# Nanobody substitutions against a DUF4440 domain-containing protein

Target, a DUF4440 domain-containing protein from Pseudomonadota: MRAIDPLAVHLETLERELLAPSVRKSPRVDQLLAEDFMEFGRSGRVFSKTDIVVALRDEASVAMTATDFRLRMLAPDVALLTYRSCRQTEPALHALRSSIWRREGGQWRLAFHQGTPTLA

Starting nanobody, numbered sequentially along the chain: QVQLVESGGGLVQAGGTLKLSCAASGSTSSIYAMAWYRQAPGKQRELVASILTSGITDYADSVKGRFTISKDNAENTLYLRMNSLKPEDTAVYYCKAFVASGNTVGGYWGQGTQVTVSS

The two are predicted to dock like this:
């Protein structure tokens, strides 16, 4: 590899924050999500920003790991970040995840998220 | 296309200060990040400092507290202010611009500017 992409490092850091149980139950989530944030949940439900903040309050704290991050710039202020997650349950639950991050007023915020269940 | 021209290198005594500049021209609206790298003789090129168009900066541990990266967006010029220079900072310093270019992972490098720190 020639050079580390500083945006990839930054967005991976933000993504890992959103996976941490302590952050998921904190006001930090509101700072990281765009106002028009949307998520497709594994049940087929569509979540708005407000829906996600409420859902995370009651979520059980389960360790999650993330690997295989890849950054693809769609525009100078729009990034697609993909990775694999693993929820440490019995059995462990794997997902391929995609996130669209958008730069707004000098801050990168998550505009879209979707996880697709997958095998180990 | 982005063209990058570094300047400001030279010979300086240990403990001294230098300010490097990197002027960017061309299709600069496609730039989403810029960075300084350095390469000492016989070593691999290493990241020194980076800045996102949002203004977020990061530094290699070896230069934290001594070097400051900044960018003038109006002039499309990247800077590196280097304080408390050490002989270990001797290297060719390169500017890199990271650009969004469809399916091509790419960037543009400057020609490099030599920094030599004498003890």
């Amino acid at each position: 590899m020639r050079a580390i992409d500083p945006l990839a490092v930054h967005l991976e850091t933000l993504e890992r924050e959103l996976l941490a149980p302590s952050v998921r139950k904190s006001p930090r989530v509101d700072q990281l999500l765009a106002e028009d944030f949307m998520e497709f949940g594994r049940s087929g439900r569509v979540f708005s920003k407000t829906d996600i903040v409420v859902a995370l309050r009651d979520e059980a704290s389960v360790a999650m790991t993330a690997t295989d991050f890849r950054l693809r710039m769609l525009a100078p202020d729009v990034a697609l970040l993909t990775y694999r997650s693993c929820r440490q349950t019995e059995p462990a639950l794997h997902a391929l995840r995609s996130s669209i991050w958008r730069r707004e007023g000098g801050q990168w915020r998550l505009a879209f998220h979707q996880g697709t269940p997958t095998l180990a | 296309q982005v063209q990058l021209v570094e300047s400001g290198g030279g010979l300086v005594q240990a403990g001294g200060t230098l300010k490097l500049s990197c002027a960017a021209s061309g299709s600069t609206s496609s730039i989403y990040a810029m960075a300084w790298y350095r390469q000492a003789p016989g070593k691999q090129r290493e990241l020194v400092a980076s800045i996102l168009t949002s203004g977020i900066t990061d530094y290699a541990d070896s230069v934290k507290g001594r070097f400051t990266i900044s960018k003038d967006n109006a002039e499309n010029t990247l800077y590196l202010r280097m304080n408390s220079l050490k002989p270990e900072d001797t290297a060719v310093y390169y500017c890199k611009a990271f650009v969004a270019s469809g399916n091509t992972v790419g960037g543009y490098w400057g020609q490099g500017t030599q920094v030599t720190v004498s003890s």

Every structure and binding effect described here is a computational prediction, not a measurement.

## Around target P6 and P76

The first mutant is S50R+F98W. In the starting binder, S50 of CDR2 rests against target P6, and F98 of CDR3 covers target I4, D5 and P6. With these substitutions, the binder is predicted to bind far worse. No reliable pose emerges. Both new side chains are larger and could crowd P6, although their effects cannot be separated.

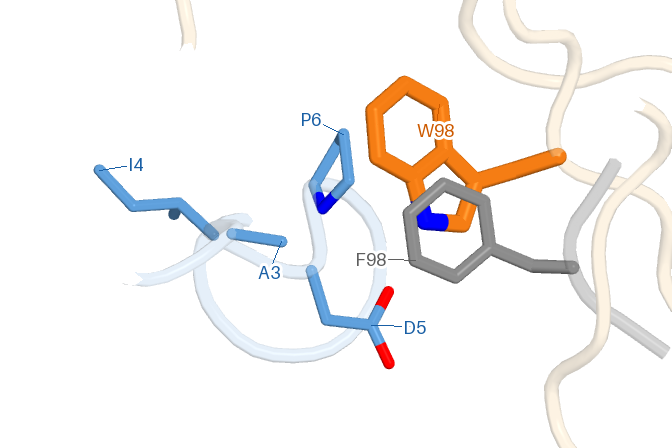
F98W beside target A3, I4, D5 and P6, with the old side chain in gray, the new one in orange and target residues in blue. In every panel, a dashed line is a polar contact in that particular model; the text goes by what most predictions agree on, which may be fewer bonds.

S30V+Y32W+A33S alters CDR1, where S30 grazes target P76 and A33 grazes target P6. Binder Y32 hydrogen-bonds to target D5 and packs against D5, L7, M73 and P76. Swapping in these residues is predicted to leave a much weaker binder. The complex cannot be modelled with confidence. Losing the tyrosine hydroxyl that pairs with D5 is a plausible cause, though the other substitutions may contribute.

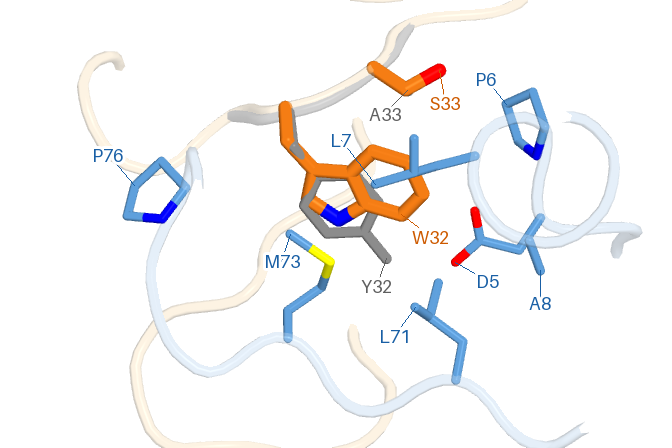
Y32W and A33S laid onto the earlier design's pose, near target D5, P6, L7, M73 and P76.

S29H+A100Y replaces binder S29, at the fringe of target P76, and A100, which lies against target A75 and P76. Adding the pair leaves predicted binding about the same. H29 remains peripheral, while Y100 spreads over target M73 through P76 and hydrogen-bonds to the L74 backbone. Binder Y32 loses its contact with P76, which may offset the gain. The starting design remains the running best.

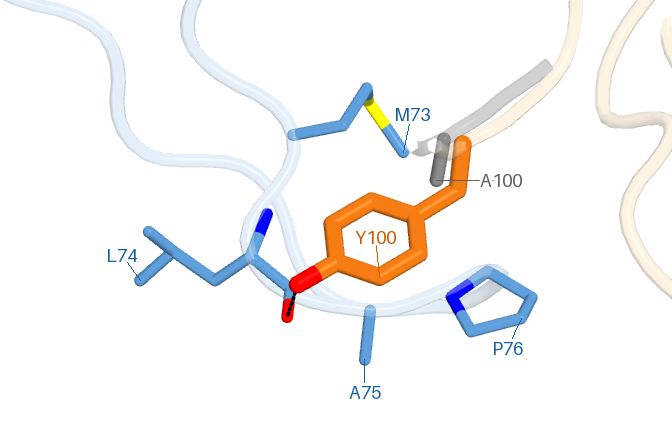
A100Y beside target M73, L74, A75 and P76.

I56A+F98I trims binder I56, which packs against target H10 from CDR2, and F98, over target I4 to P6. This mutant is predicted to bind far worse. With no dependable pose, the cause is uncertain, but alanine would give up much of the hydrophobic surface offered to H10.

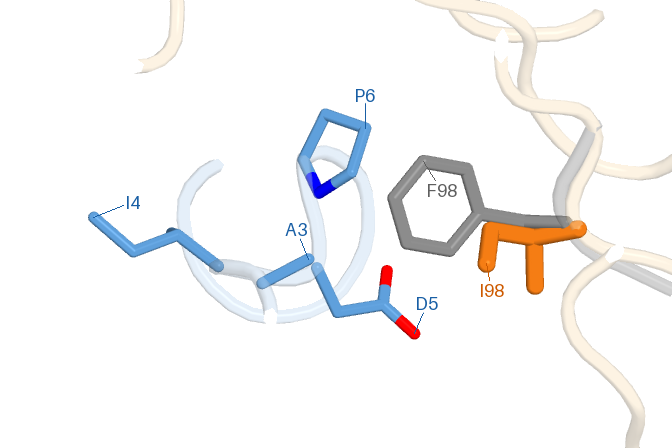
F98I laid onto the earlier design's pose, near target A3, I4, D5 and P6.

## CDR3 and the strand from target L71 to A75

S29P+F98S+N103Y changes binder S29 near target P76, F98 over target I4 to P6, and N103, a CDR3 residue with no stable contact. Carrying these substitutions, the binder forms a modelled interaction stronger than that of the running best, and all three are kept. P29 has no lasting contact, S98 only brushes target D5 and P6, and Y103 packs against target R72.

Neighbouring contacts shift too. Binder L47 reaches target P6, A100 trades A75 for M73, and V105 meets D5, while Y32 leaves P76 and T53 loses a hydrogen bond to target R103. A smaller residue at 98 may let the binder settle differently as the new aromatic ring engages the strand, but no single substitution can be credited.

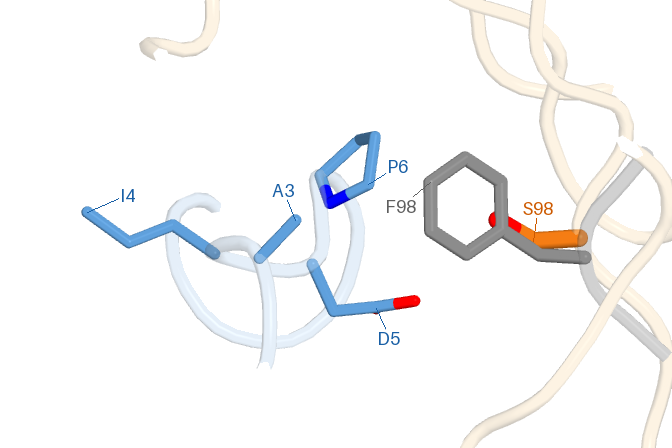
F98S beside target A3, I4, D5 and P6.

In D58F+V105I, the residues replaced are binder D58, a CDR2 residue just touching target V9, and V105, which sits against target D5 and L71. Given this pair, the binder is predicted to bind worse. F58 packs onto V9, and I105 keeps the partners valine had. These contacts do not explain the decline.

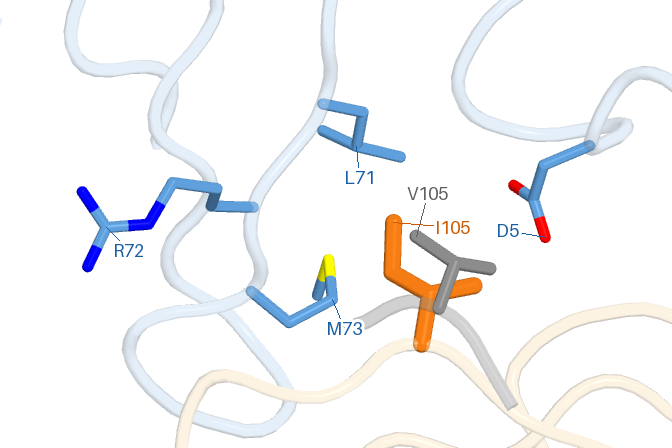
V105I beside target D5, L71, R72 and M73.

S30I+G102L+Y103I affects binder S30 and G102, which skim target P76 and M73 respectively, and Y103, on target R72. The swap is expected to leave a far weaker binder. No convincing pose is found. Leucine may restrict a loop that needs glycine's flexibility, and isoleucine lacks the flat face that tyrosine presents to the strand.

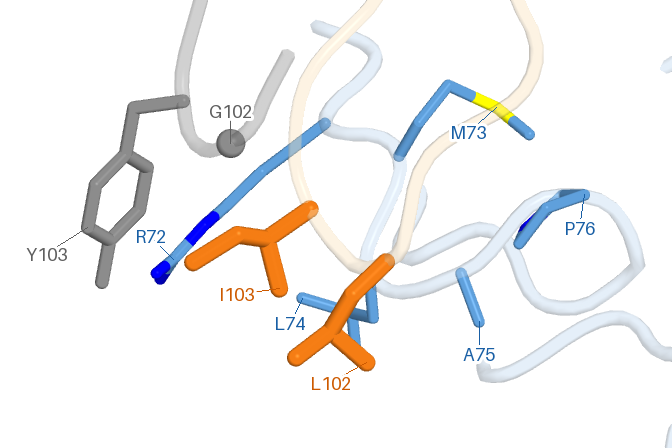
Y103I and G102L laid onto the earlier design's pose, near target R72 through P76.

## CDR1 and CDR2 on the helix from target P6 to H10

Y32M+A33D replaces binder Y32, hydrogen-bonded to target D5 and packed against D5, L7 and M73, along with A33, now resting on target P6. Adding these substitutions is expected to make binding much weaker. The mutant has no trustworthy pose. Methionine cannot supply the hydroxyl, and aspartate would put a negative charge against a nonpolar proline and near the acidic D5. Either could be responsible.

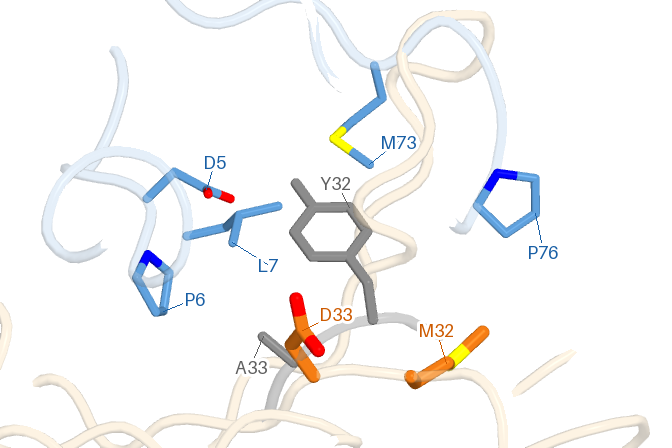
Y32M and A33D laid onto the earlier design's pose, near target D5, P6, L7, M73 and P76.

S50A+I56L+D58Q changes the CDR2 residues facing target P6, H10 and, more loosely, V9. The prediction for this mutant is far worse binding. Its placement is too uncertain to assign contacts. The substitutions are chemically modest, which suggests that this face depends on exact side-chain shape or polarity.

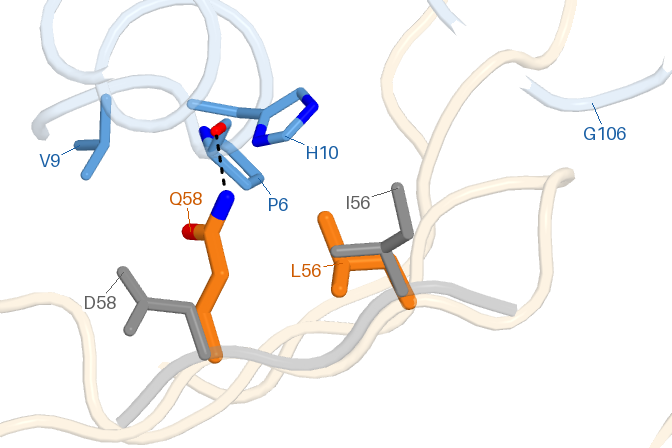
D58Q and I56L near target P6, V9, H10 and G106.

## Target R103 to W108 and the CDR3 contacts

S54T+Y103F alters binder S54, in CDR2 against target G106, and binder Y103, against target R72. Carrying both, the binder is predicted to interact more strongly than the running best, and the pair is carried forward. T54 touches target R103 as well as G106, whereas F103 only skims R72. The gain could come from either site, but the hydroxyl at binder position 103 appears dispensable.

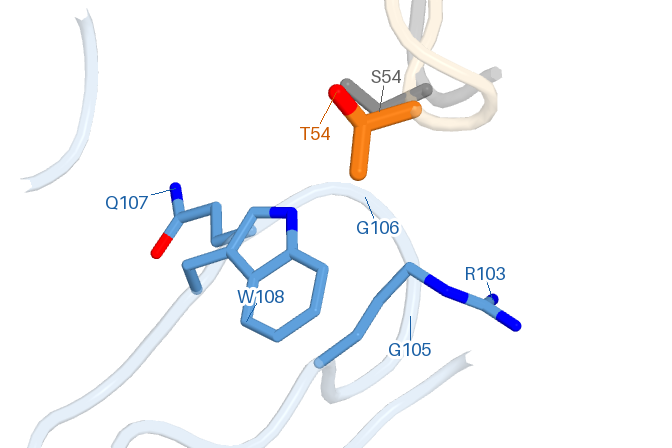
S54T beside target R103, G105, G106, Q107 and W108.

S98F+A100S restores the original phenylalanine in place of S98, which in the running best hydrogen-bonds to target D5, and replaces binder A100, on target M73. With these substitutions, the binder is expected to bind worse. F98 again covers target I4 to P6, and S100 touches M73, A75 and P76. Binder R45 and K96 gain contacts with target M1 and A3, but A33 leaves P6 and V105 leaves D5 and L71. The ring may shift the binder away from a better fit, although A100S could share the blame.

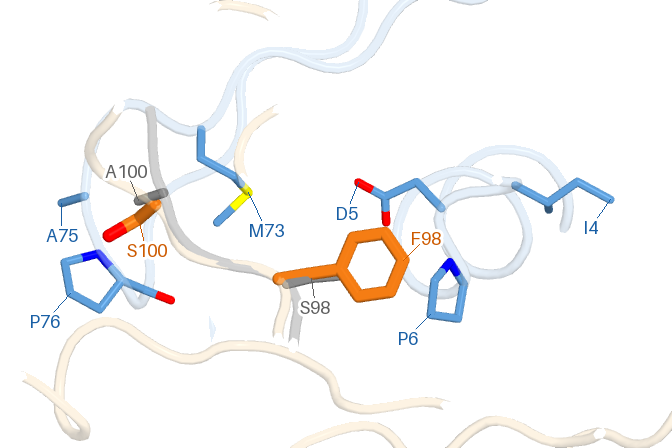
S98F and A100S beside target I4, D5, P6, M73, A75 and P76.

A100L changes only the binder alanine that packs against target M73. Swapping in leucine is predicted to leave a much weaker binder. L100 keeps M73 and adds A75, so lost contact is not the explanation. Size alone is not either, since tyrosine is tolerated alongside S29H in the starting design. Leucine's branched shape may fit poorly here, or the rearranged interface may leave less room.

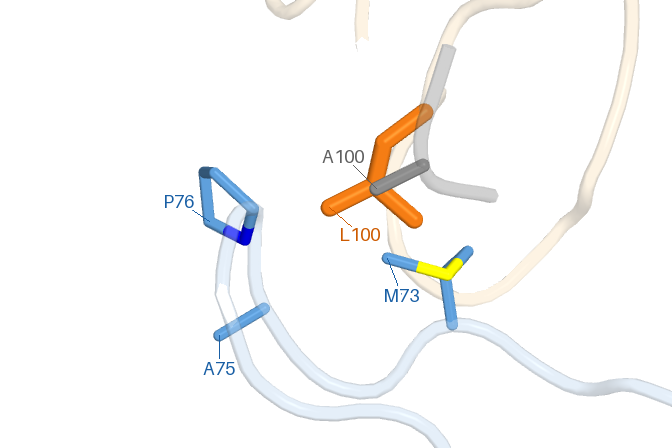
A100L beside target M73, A75 and P76.

## CDR2 between the helix and the target G105–G106 loop

A33T+I56F enlarges the binder residues that lie on target P6 and H10, respectively. Adding the pair makes computed binding far weaker. No credible pose results. Threonine may crowd the proline, or phenylalanine may be unable to reproduce isoleucine's fit against the histidine.

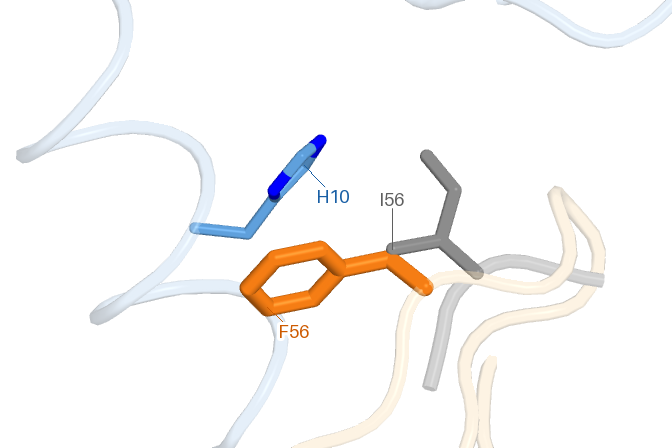
I56F beside target H10.

T54G removes the binder side chain that packs against target R103 and G106. This mutant is predicted to bind better and becomes the running best. G54 only brushes target G105 and G106, while its neighbour T53 now packs against target R103. Because the substitution stands alone, the gain belongs to glycine, which may ease the CDR2 turn and let T53 approach the arginine.

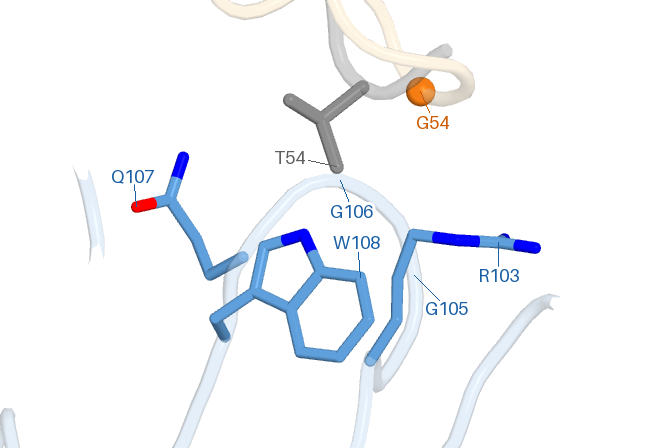
T54G beside target R103, G105, G106, Q107 and W108.

S50N replaces the small binder serine against target P6. Carrying asparagine, the binder forms a computed interaction far weaker than that of the running best. N50 still touches P6, so the contacts offer no direct explanation. A larger polar amide may be hard to bury beside the proline. The earlier alanine mutant, although it carries other substitutions, cautions against assuming that any small residue will do.

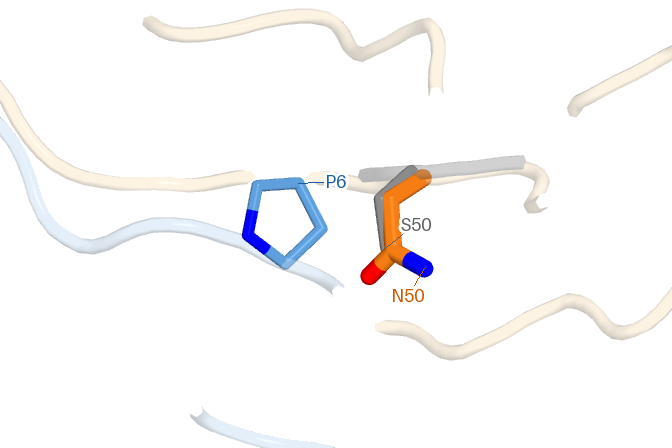
S50N beside target P6.

S30D+G54S+F103S changes binder S30, at the edge of target P76, G54, beside target G105 and G106, and F103, which now packs against target L74. Given these substitutions, the binder is predicted to bind far worse. D30 packs against P76 and S54 against G106, but S103 has no stable contact and binder T53 loses target R103. Removing the aromatic ring and reversing the favourable glycine probably both contribute.

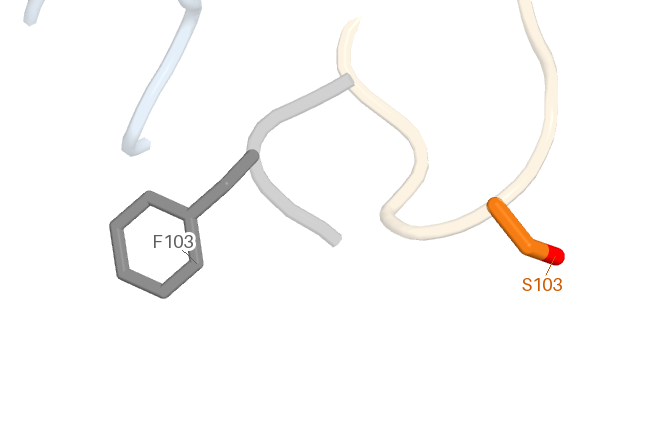
F103S, with the old binder laid onto the new pose and no target residue close enough to be drawn.

## The complete interface

The best design overall is the T54G mutant, which differs from the start by S29P+S54G+F98S+N103F. It has a confidently modelled interface and is predicted to bind far better than the starting nanobody.

Final sequence: QVQLVESGGGLVQAGGTLKLSCAASGSTPSIYAMAWYRQAPGKQRELVASILTGGITDYADSVKGRFTISKDNAENTLYLRMNSLKPEDTAVYYCKASVASGFTVGGYWGQGTQVTVSS

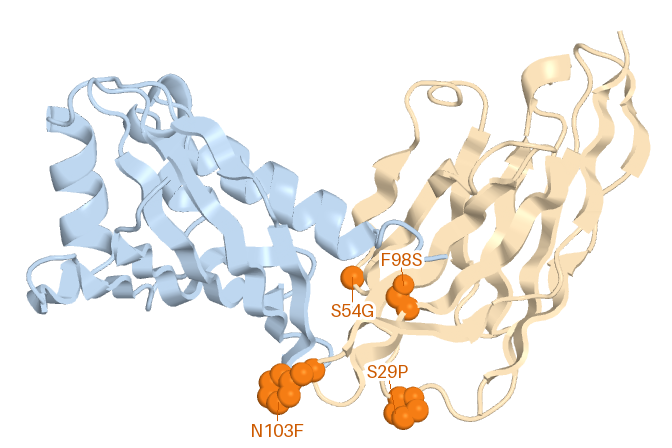
The whole final complex, with the target in pale blue, the binder in pale orange and side chains that differ from the start as orange spheres.

The predictions favour a close fit around target D5, P6, L7 and H10. Binder Y32 supplies both a hydrogen bond to D5 and a ring against L7 and M73. Target P6 is enclosed by the small A33 and S50 together with the hydrophobic L47 and L52. Binder L52 and I56 cover H10, with I56 also reaching target Q107. The framework holds the target's N-terminus: R45 meets M1, Y37 and W109 meet A3, and Y37 hydrogen-bonds to the I4 backbone.

Along the target strand, the predictions favour compact nonpolar residues at binder positions 100 and 105, against M73 and L71, and an aromatic ring at 103, against L74. They also favour serine at 98 and glycine at 54, the latter with T53 resting on target R103. The evidence for positions 98 and 103, and for the peripheral P29, comes only from combined substitutions.

The clearest substitutions to avoid are S50N and A100L, each of which sharply weakens predicted binding on its own. Every mutant that alters binder Y32, A33 or I56 loses a reliable pose, though always with other changes present. Added contact is not enough on this target: the predictions favour small residues at the close-fitting sites, with aromatic rings at binder positions 32 and 103.